# Designing a minibinder for a TrmB family regulator

The target is a TrmB family transcription regulator from Halobacteria.

Target sequence: MPAPMSEQLRQDMQCESLLECFHGLKRLDKQCFRVLTQSKEPLTVDEIAEVVDRERSTAYRSIQRLLQAGFIKKEQINYDQGGYYHVYSATNPDEIANGMQRLLNDWYAKMGQLIREFEEKYAENANTQSGPESGPGSDPKKGSNSGSDPNTETEVTAER

Starting binder sequence: SELEELKRMLRRMRRRAYDWLLAFAEEDGDGAISRIARKFLRRFLERLEEYYERLERIEERALS

Structure prediction before any mutation:
């Protein structure tokens, strides 16, 4: 049976968390982000929608994706008489870079652990295939005549 | 085999990262986010290639 921890790591290392930030962004999202990086002032959804020539609802969804990915920030502006509205600005590039570096380091550590598990697994097979490594079931117990599957051949030439 | 599955996963990641590098090169050139993304993706690819080579060495020893 596979170890639950290594299976969990493989699922995490489908690693879509890191690449999903880029995979989930659409062409419009890149346009909205560029508008915000080029603006000297934070912009409202209506202003962004006007620049990219799209309906407000469509621009709003793009803004939400950028917010969720951490590429932009939201700020509330209060009117003197009460009420408020929101404006958006691009996250500082250094802050984005630091966040991405942390995600890369995490991915590297998790993938490294998974690869070490494979290295250990194949080292085990090599030991059992040679003397115990060999097909003669290695030296352990005789009772290994269980009706295991037809895929009995793991071929490695290392010694027991 | 699990080894082949992991290699396939790494190849998919590599292909996706190259697609994104190409997309960023085509759209922006010198924008801040494009530079950050390209730098990040190249570092990711370097690590991925390192890990892929380790898997290939494991496979080679298993065949010898």

All structures and changes in binding described here are computed predictions, and none has been measured.

## The first helix

What does glutamate in place of the binder's Trp20 do? Predicted binding is stronger, and this design becomes the parent for subsequent swaps. The tryptophan lies against the target's Phe22 and His23, whereas the glutamate forms a salt bridge with the target's Lys30. Elsewhere in the binder, Glu27 loses its own bridge to that lysine, Glu50 loses a hydrogen bond, and Leu48 meets the target's Trp107. An acid may suit this partly polar spot better than a bulky ring.

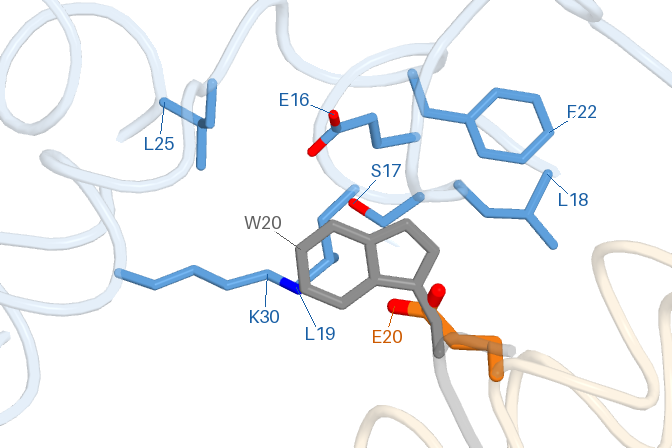
Glutamate in place of binder Trp20 near target Phe22 and Lys30, with the old side chain gray, the new one orange and target residues blue. In every panel, a dashed line is a polar contact in that particular model; the text counts only contacts that most of the models share.

## The middle of the second helix

Does lysine in place of the binder's Arg47 matter? Computed binding hardly moves, and the parent stays. The binder shifts its position, but both long, positively charged side chains rest on the target's Tyr108.

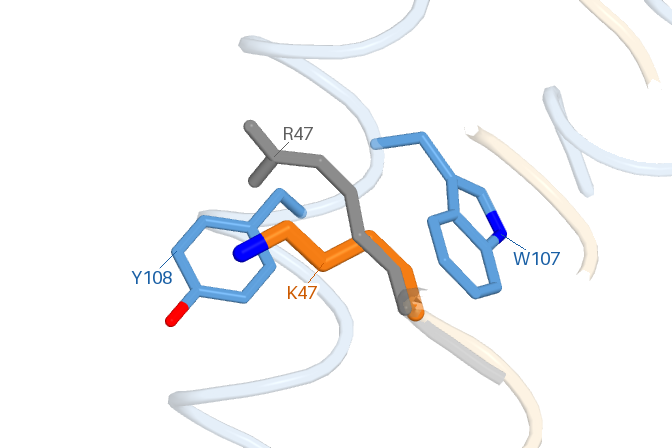
Lysine in place of binder Arg47 beside target Trp107 and Tyr108, with the old binder overlaid on the new pose.

What about phenylalanine in place of the binder's Tyr51? Predicted affinity rises, and the swap is kept. The tyrosine hydrogen-bonds to the backbone of the target's Tyr108 and touches its Met111, Gly112 and Ile115. Phenylalanine gives up that bond, keeps those three neighbors and adds packing against the target's Trp107 and Tyr108. This largely nonpolar pocket seems to favor a plain ring over one carrying a hydroxyl.

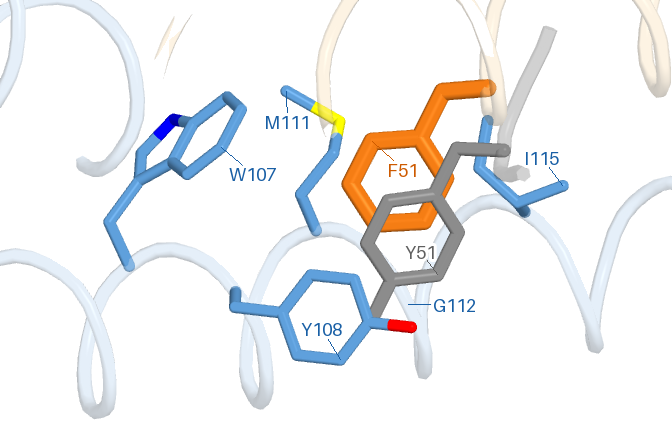
Phenylalanine in place of binder Tyr51 among target Trp107, Tyr108, Met111, Gly112 and Ile115.

How does leucine in place of the binder's Phe44 fare? Predicted binding is about the same, so phenylalanine stays. Leucine reaches the same target residues, Leu19, Leu104 and Trp107, suggesting that this patch needs hydrophobic bulk but not necessarily a ring.

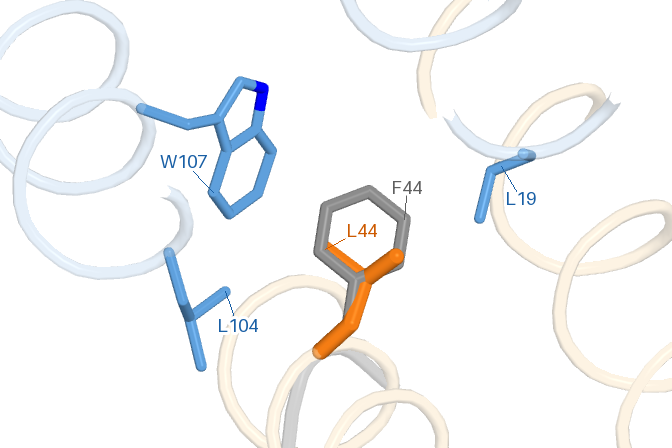
Leucine in place of binder Phe44 against target Leu19, Leu104 and Trp107.

And histidine in place of the same Phe44? Computed binding goes down, and the swap is dropped. Histidine leaves all three hydrophobic partners to touch and hydrogen-bond with the target's Tyr108, while the binder shifts. A polar ring is probably a poor cover for the greasy patch that phenylalanine and leucine both fill.

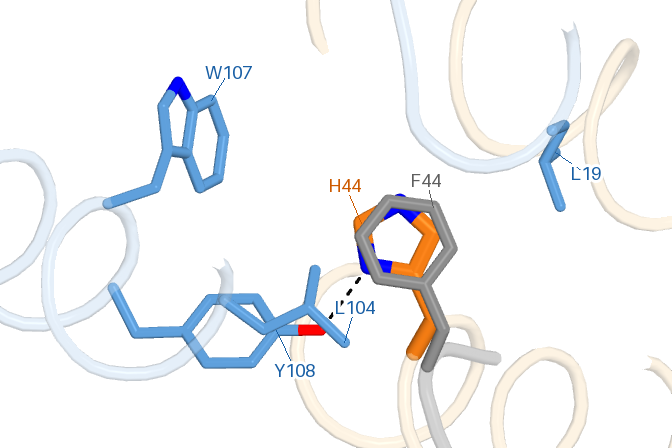
Histidine in place of binder Phe44, with target Leu19, Leu104, Trp107 and Tyr108.

## Along the second helix

What happens with tyrosine in place of both Ile36 and Leu55 of the binder? Predicted binding is far weaker, and neither swap is kept. In the parent, Ile36 nestles against the target's Pro93, Ile96 and Ala97, and Leu55 against its Ile115. The new design cannot be placed on the target with confidence, so its contacts are unknown. The larger rings may not fit, but neither can be blamed individually.

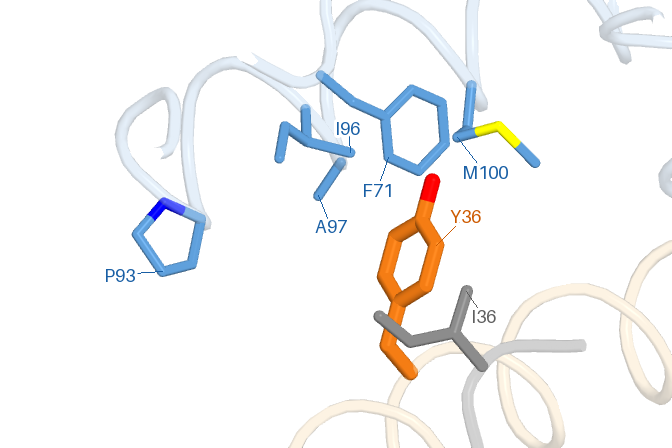
Tyrosine in place of binder Ile36, with target Phe71, Pro93, Ile96, Ala97 and Met100.

What does aspartate in place of the binder's Ile36 do on its own? It is predicted to destabilize the complex severely, and the parent stands. Aspartate loses the isoleucine's three partners and only grazes the target's Met100. A short, charged side chain prefers water and likely gains little from this nonpolar surface.

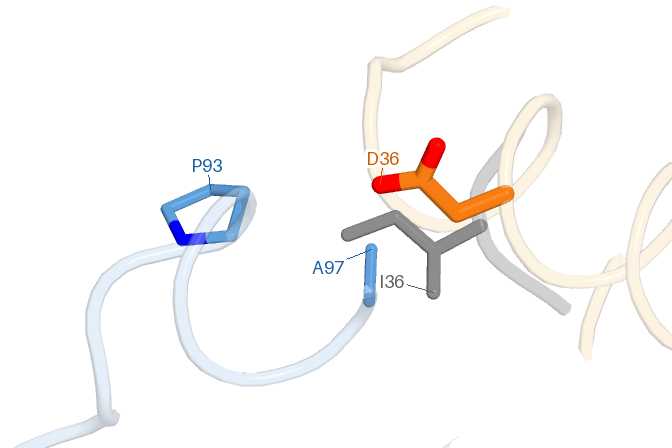
Aspartate in place of binder Ile36 near target Pro93 and Ala97, with the old binder overlaid on the new pose.

How about arginine in place of the binder's Leu41? Predicted affinity falls, so leucine remains. It only brushes the target's Leu19, and arginine finds no lasting partner. The binder shifts, and its Arg12 loses a salt bridge to the target's Glu16. So slight a local contact hardly explains the result; the leucine may help hold the binder's own helices together.

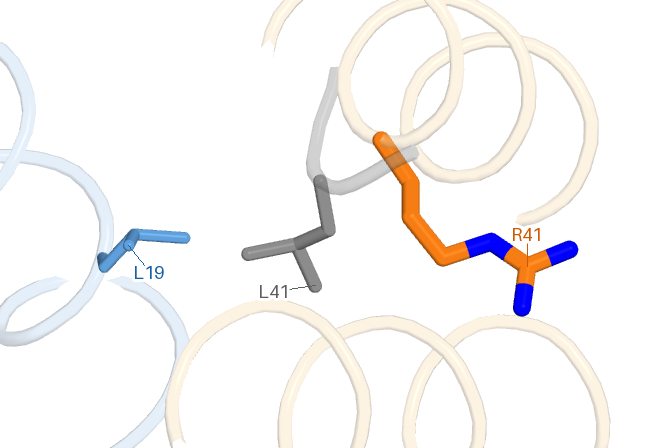
Arginine in place of binder Leu41 near target Leu19.

## Across both helices

Does isoleucine in place of Phe24, on the binder's first helix, make a difference? Computed binding is essentially unchanged, and the parent is retained. Phenylalanine touches the target's Phe22 and Lys30, while isoleucine makes no consistent contact. Those interactions apparently contribute little.

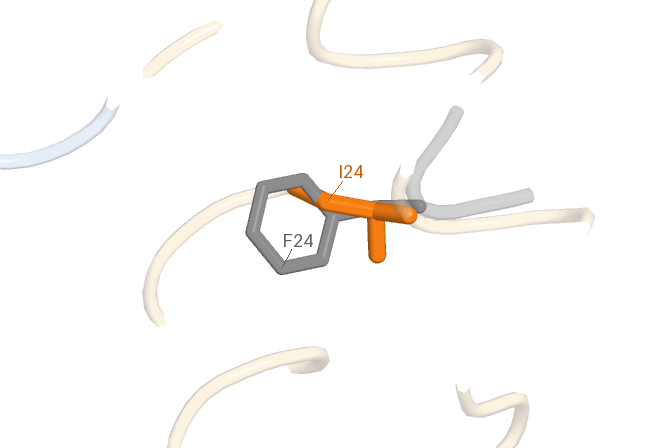
Isoleucine in place of binder Phe24, with the old binder overlaid on the new pose and no target residue close enough to draw.

What follows from lysine in place of Leu55, on the binder's second helix? Computed binding goes down sharply, and the swap is discarded. The leucine rests on the target's Ile115, but the lysine design yields no reliable arrangement of the complex. A charge may be hard to accommodate beside this hydrophobic surface, though there are no contacts to confirm it.

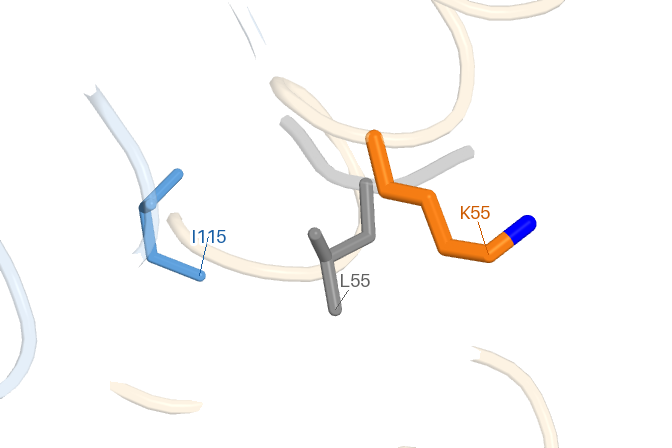
Lysine in place of binder Leu55 near target Ile115, with the variant overlaid on the parent's pose.

How does the binder take alanine in place of Ile36 together with tyrosine in place of Arg43? The pair is predicted to destabilize the complex and is set aside. Alanine keeps just a faint touch on the target's Ala97. Tyrosine preserves the arginine's packing on the target's Leu104 but loses its hydrogen bond to Gln101. Either loss could matter, although the first fits the idea that position 36 needs a medium-sized nonpolar side chain.

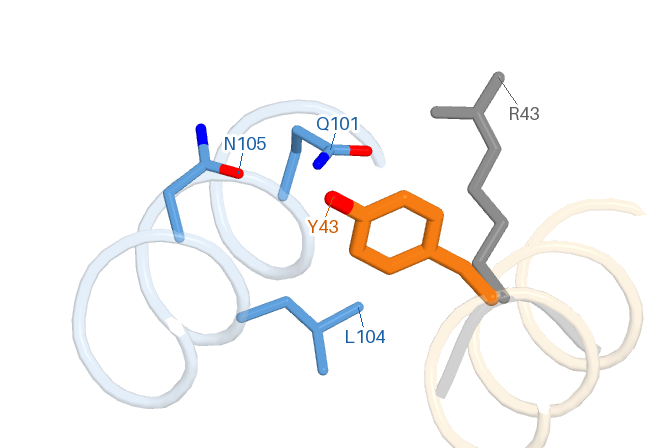
Tyrosine in place of binder Arg43 near target Gln101, Leu104 and Asn105, with the old binder overlaid on the new pose.

What about alanine in place of Glu2, at the binder's tip, with methionine in place of its Leu55? Predicted affinity holds level, and the parent stays. Alanine still touches the target's Phe118 but loses contact with its Pro2 and Met5 and the salt bridge to its Lys121. Methionine has no stable contact with the target. Unless the swaps offset each other, touching the target's Ile115 may matter less at position 55 than remaining flexible and nonpolar.

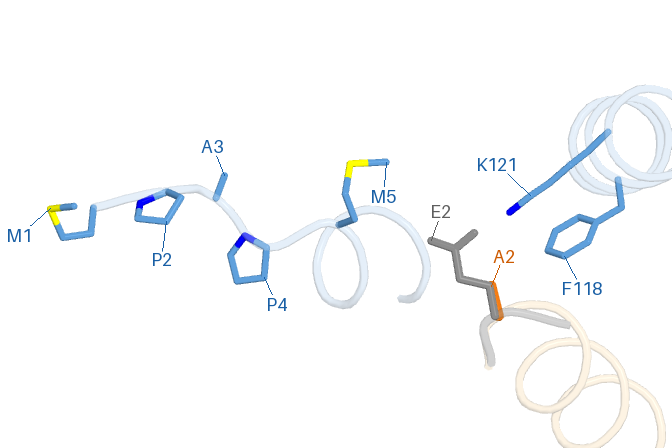
Alanine in place of binder Glu2, with target Pro2, Met5, Phe118 and Lys121 among the residues drawn.

Does the binder respond to glutamine in place of Arg12, on the first helix, plus leucine in place of Ile33, on the second? Predicted binding is much as before, and neither is carried forward. Glutamine gives up the salt bridge to the target's Glu16. Leucine keeps the isoleucine's contacts with the target's Phe33 and Phe71 and adds its Lys30. The bridge may be dispensable, or the added packing may compensate.

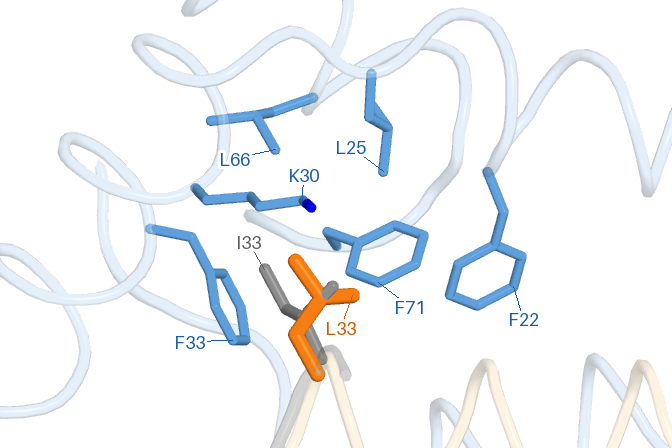
Leucine in place of binder Ile33, with target Lys30, Phe33 and Phe71 among its surroundings.

## The first helix and the turn into the second

What is the effect of alanine in place of the binder's Leu10? Predicted binding is weaker, so leucine stays. It reaches the target's Met111, whereas alanine only skims the target's Met13. The binder shifts, trading several contacts along its first helix. The longer hydrophobic side chain probably helps seat that helix.

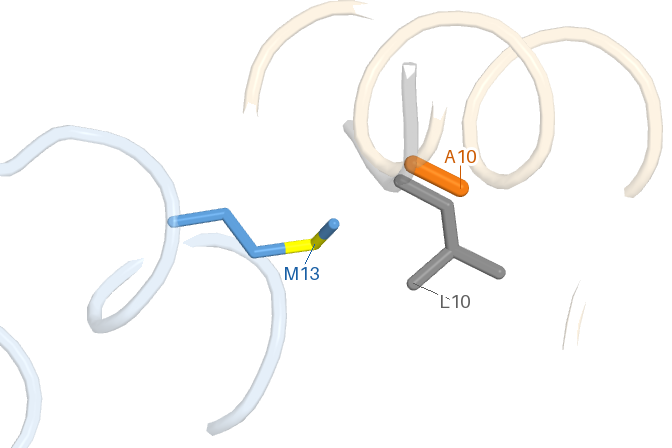
Alanine in place of binder Leu10 near target Met13, with the old binder overlaid on the new pose.

What comes of valine in place of the binder's Leu6, combined with aspartate in place of Gly31 in its loop? Computed binding goes up, and this design becomes the parent. Valine keeps the leucine's contact with the target's Phe118, trading the target's Leu9 and Leu114 for Ser6. Aspartate lies against the target's Lys30, where glycine had no regular partner. The binder's Glu5 also gains a hydrogen bond to the target's Ser6, and its Ile36 reaches the target's Met100. An acid near a lysine is plausibly favorable, but the swaps' contributions cannot be separated.

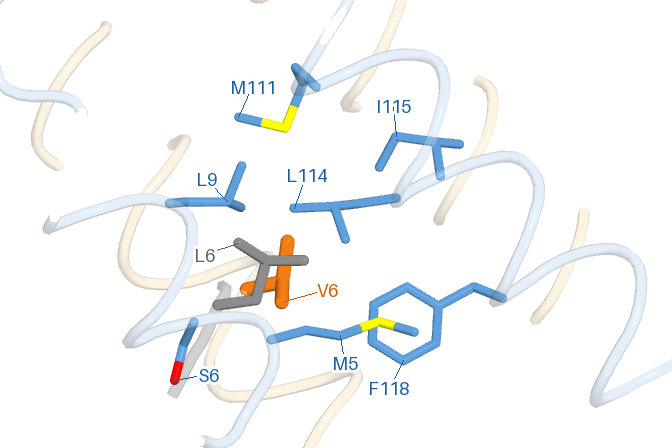
Valine in place of binder Leu6, with target Ser6, Leu9, Leu114 and Phe118 among the residues drawn.

How does valine in place of Ala32, at the start of the binder's second helix, turn out? Predicted affinity falls, and alanine is retained. Both touch the target's Phe33, and valine adds its Pro93. However, the binder's Ile36 loses the target's Met100, and its Phe40 loses the target's Cys15. The extra bulk may nudge the helix away from better packing.

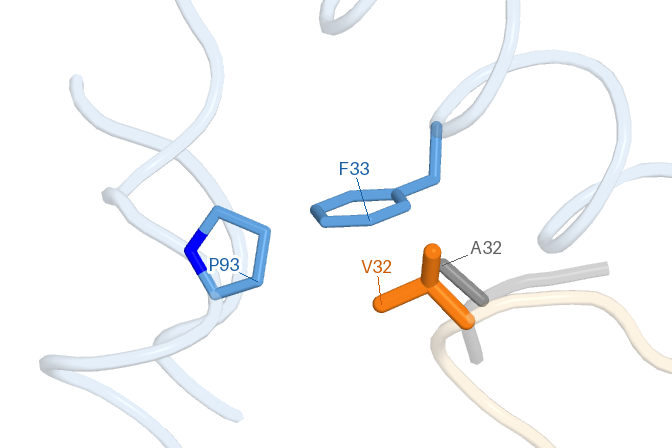
Valine in place of binder Ala32 beside target Phe33 and Pro93.

## The whole interface

The best design carries valine in place of Leu6, glutamate in place of Trp20, aspartate in place of Gly31 and phenylalanine in place of Tyr51. Its predicted binding is far stronger than the starting binder's, and its interface is modelled with confidence.

Final sequence: SELEEVKRMLRRMRRRAYDELLAFAEEDGDDAISRIARKFLRRFLERLEEFYERLERIEERALS

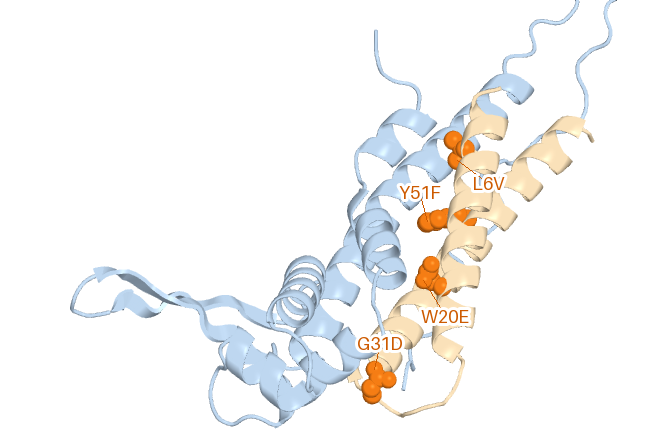
The final complex, with the target pale blue, the binder pale orange and side chains that differ from the start shown as orange spheres.

The predictions favor a hydrophobic stripe along the binder's second helix: isoleucine at 36 against the target's Pro93, Ile96 and Met100, phenylalanine or leucine at 44 against its Leu19, Leu104 and Trp107, and phenylalanine at 51 in the pocket running from its Trp107 to Ile115. They also favor leucine at binder positions 10 and 41, leucine or methionine at 55, and a small residue at 32.

Around the target's His23 and Lys30, they favor an acid at binder position 20 and possibly at 31, which is tested only alongside valine at 6. Binder positions 24 and 47 tolerate the similar side chains tried. The predictions argue against charge at binder positions 36, 41 and 55, a polar ring at 44, trimming 10 to alanine and enlarging 32.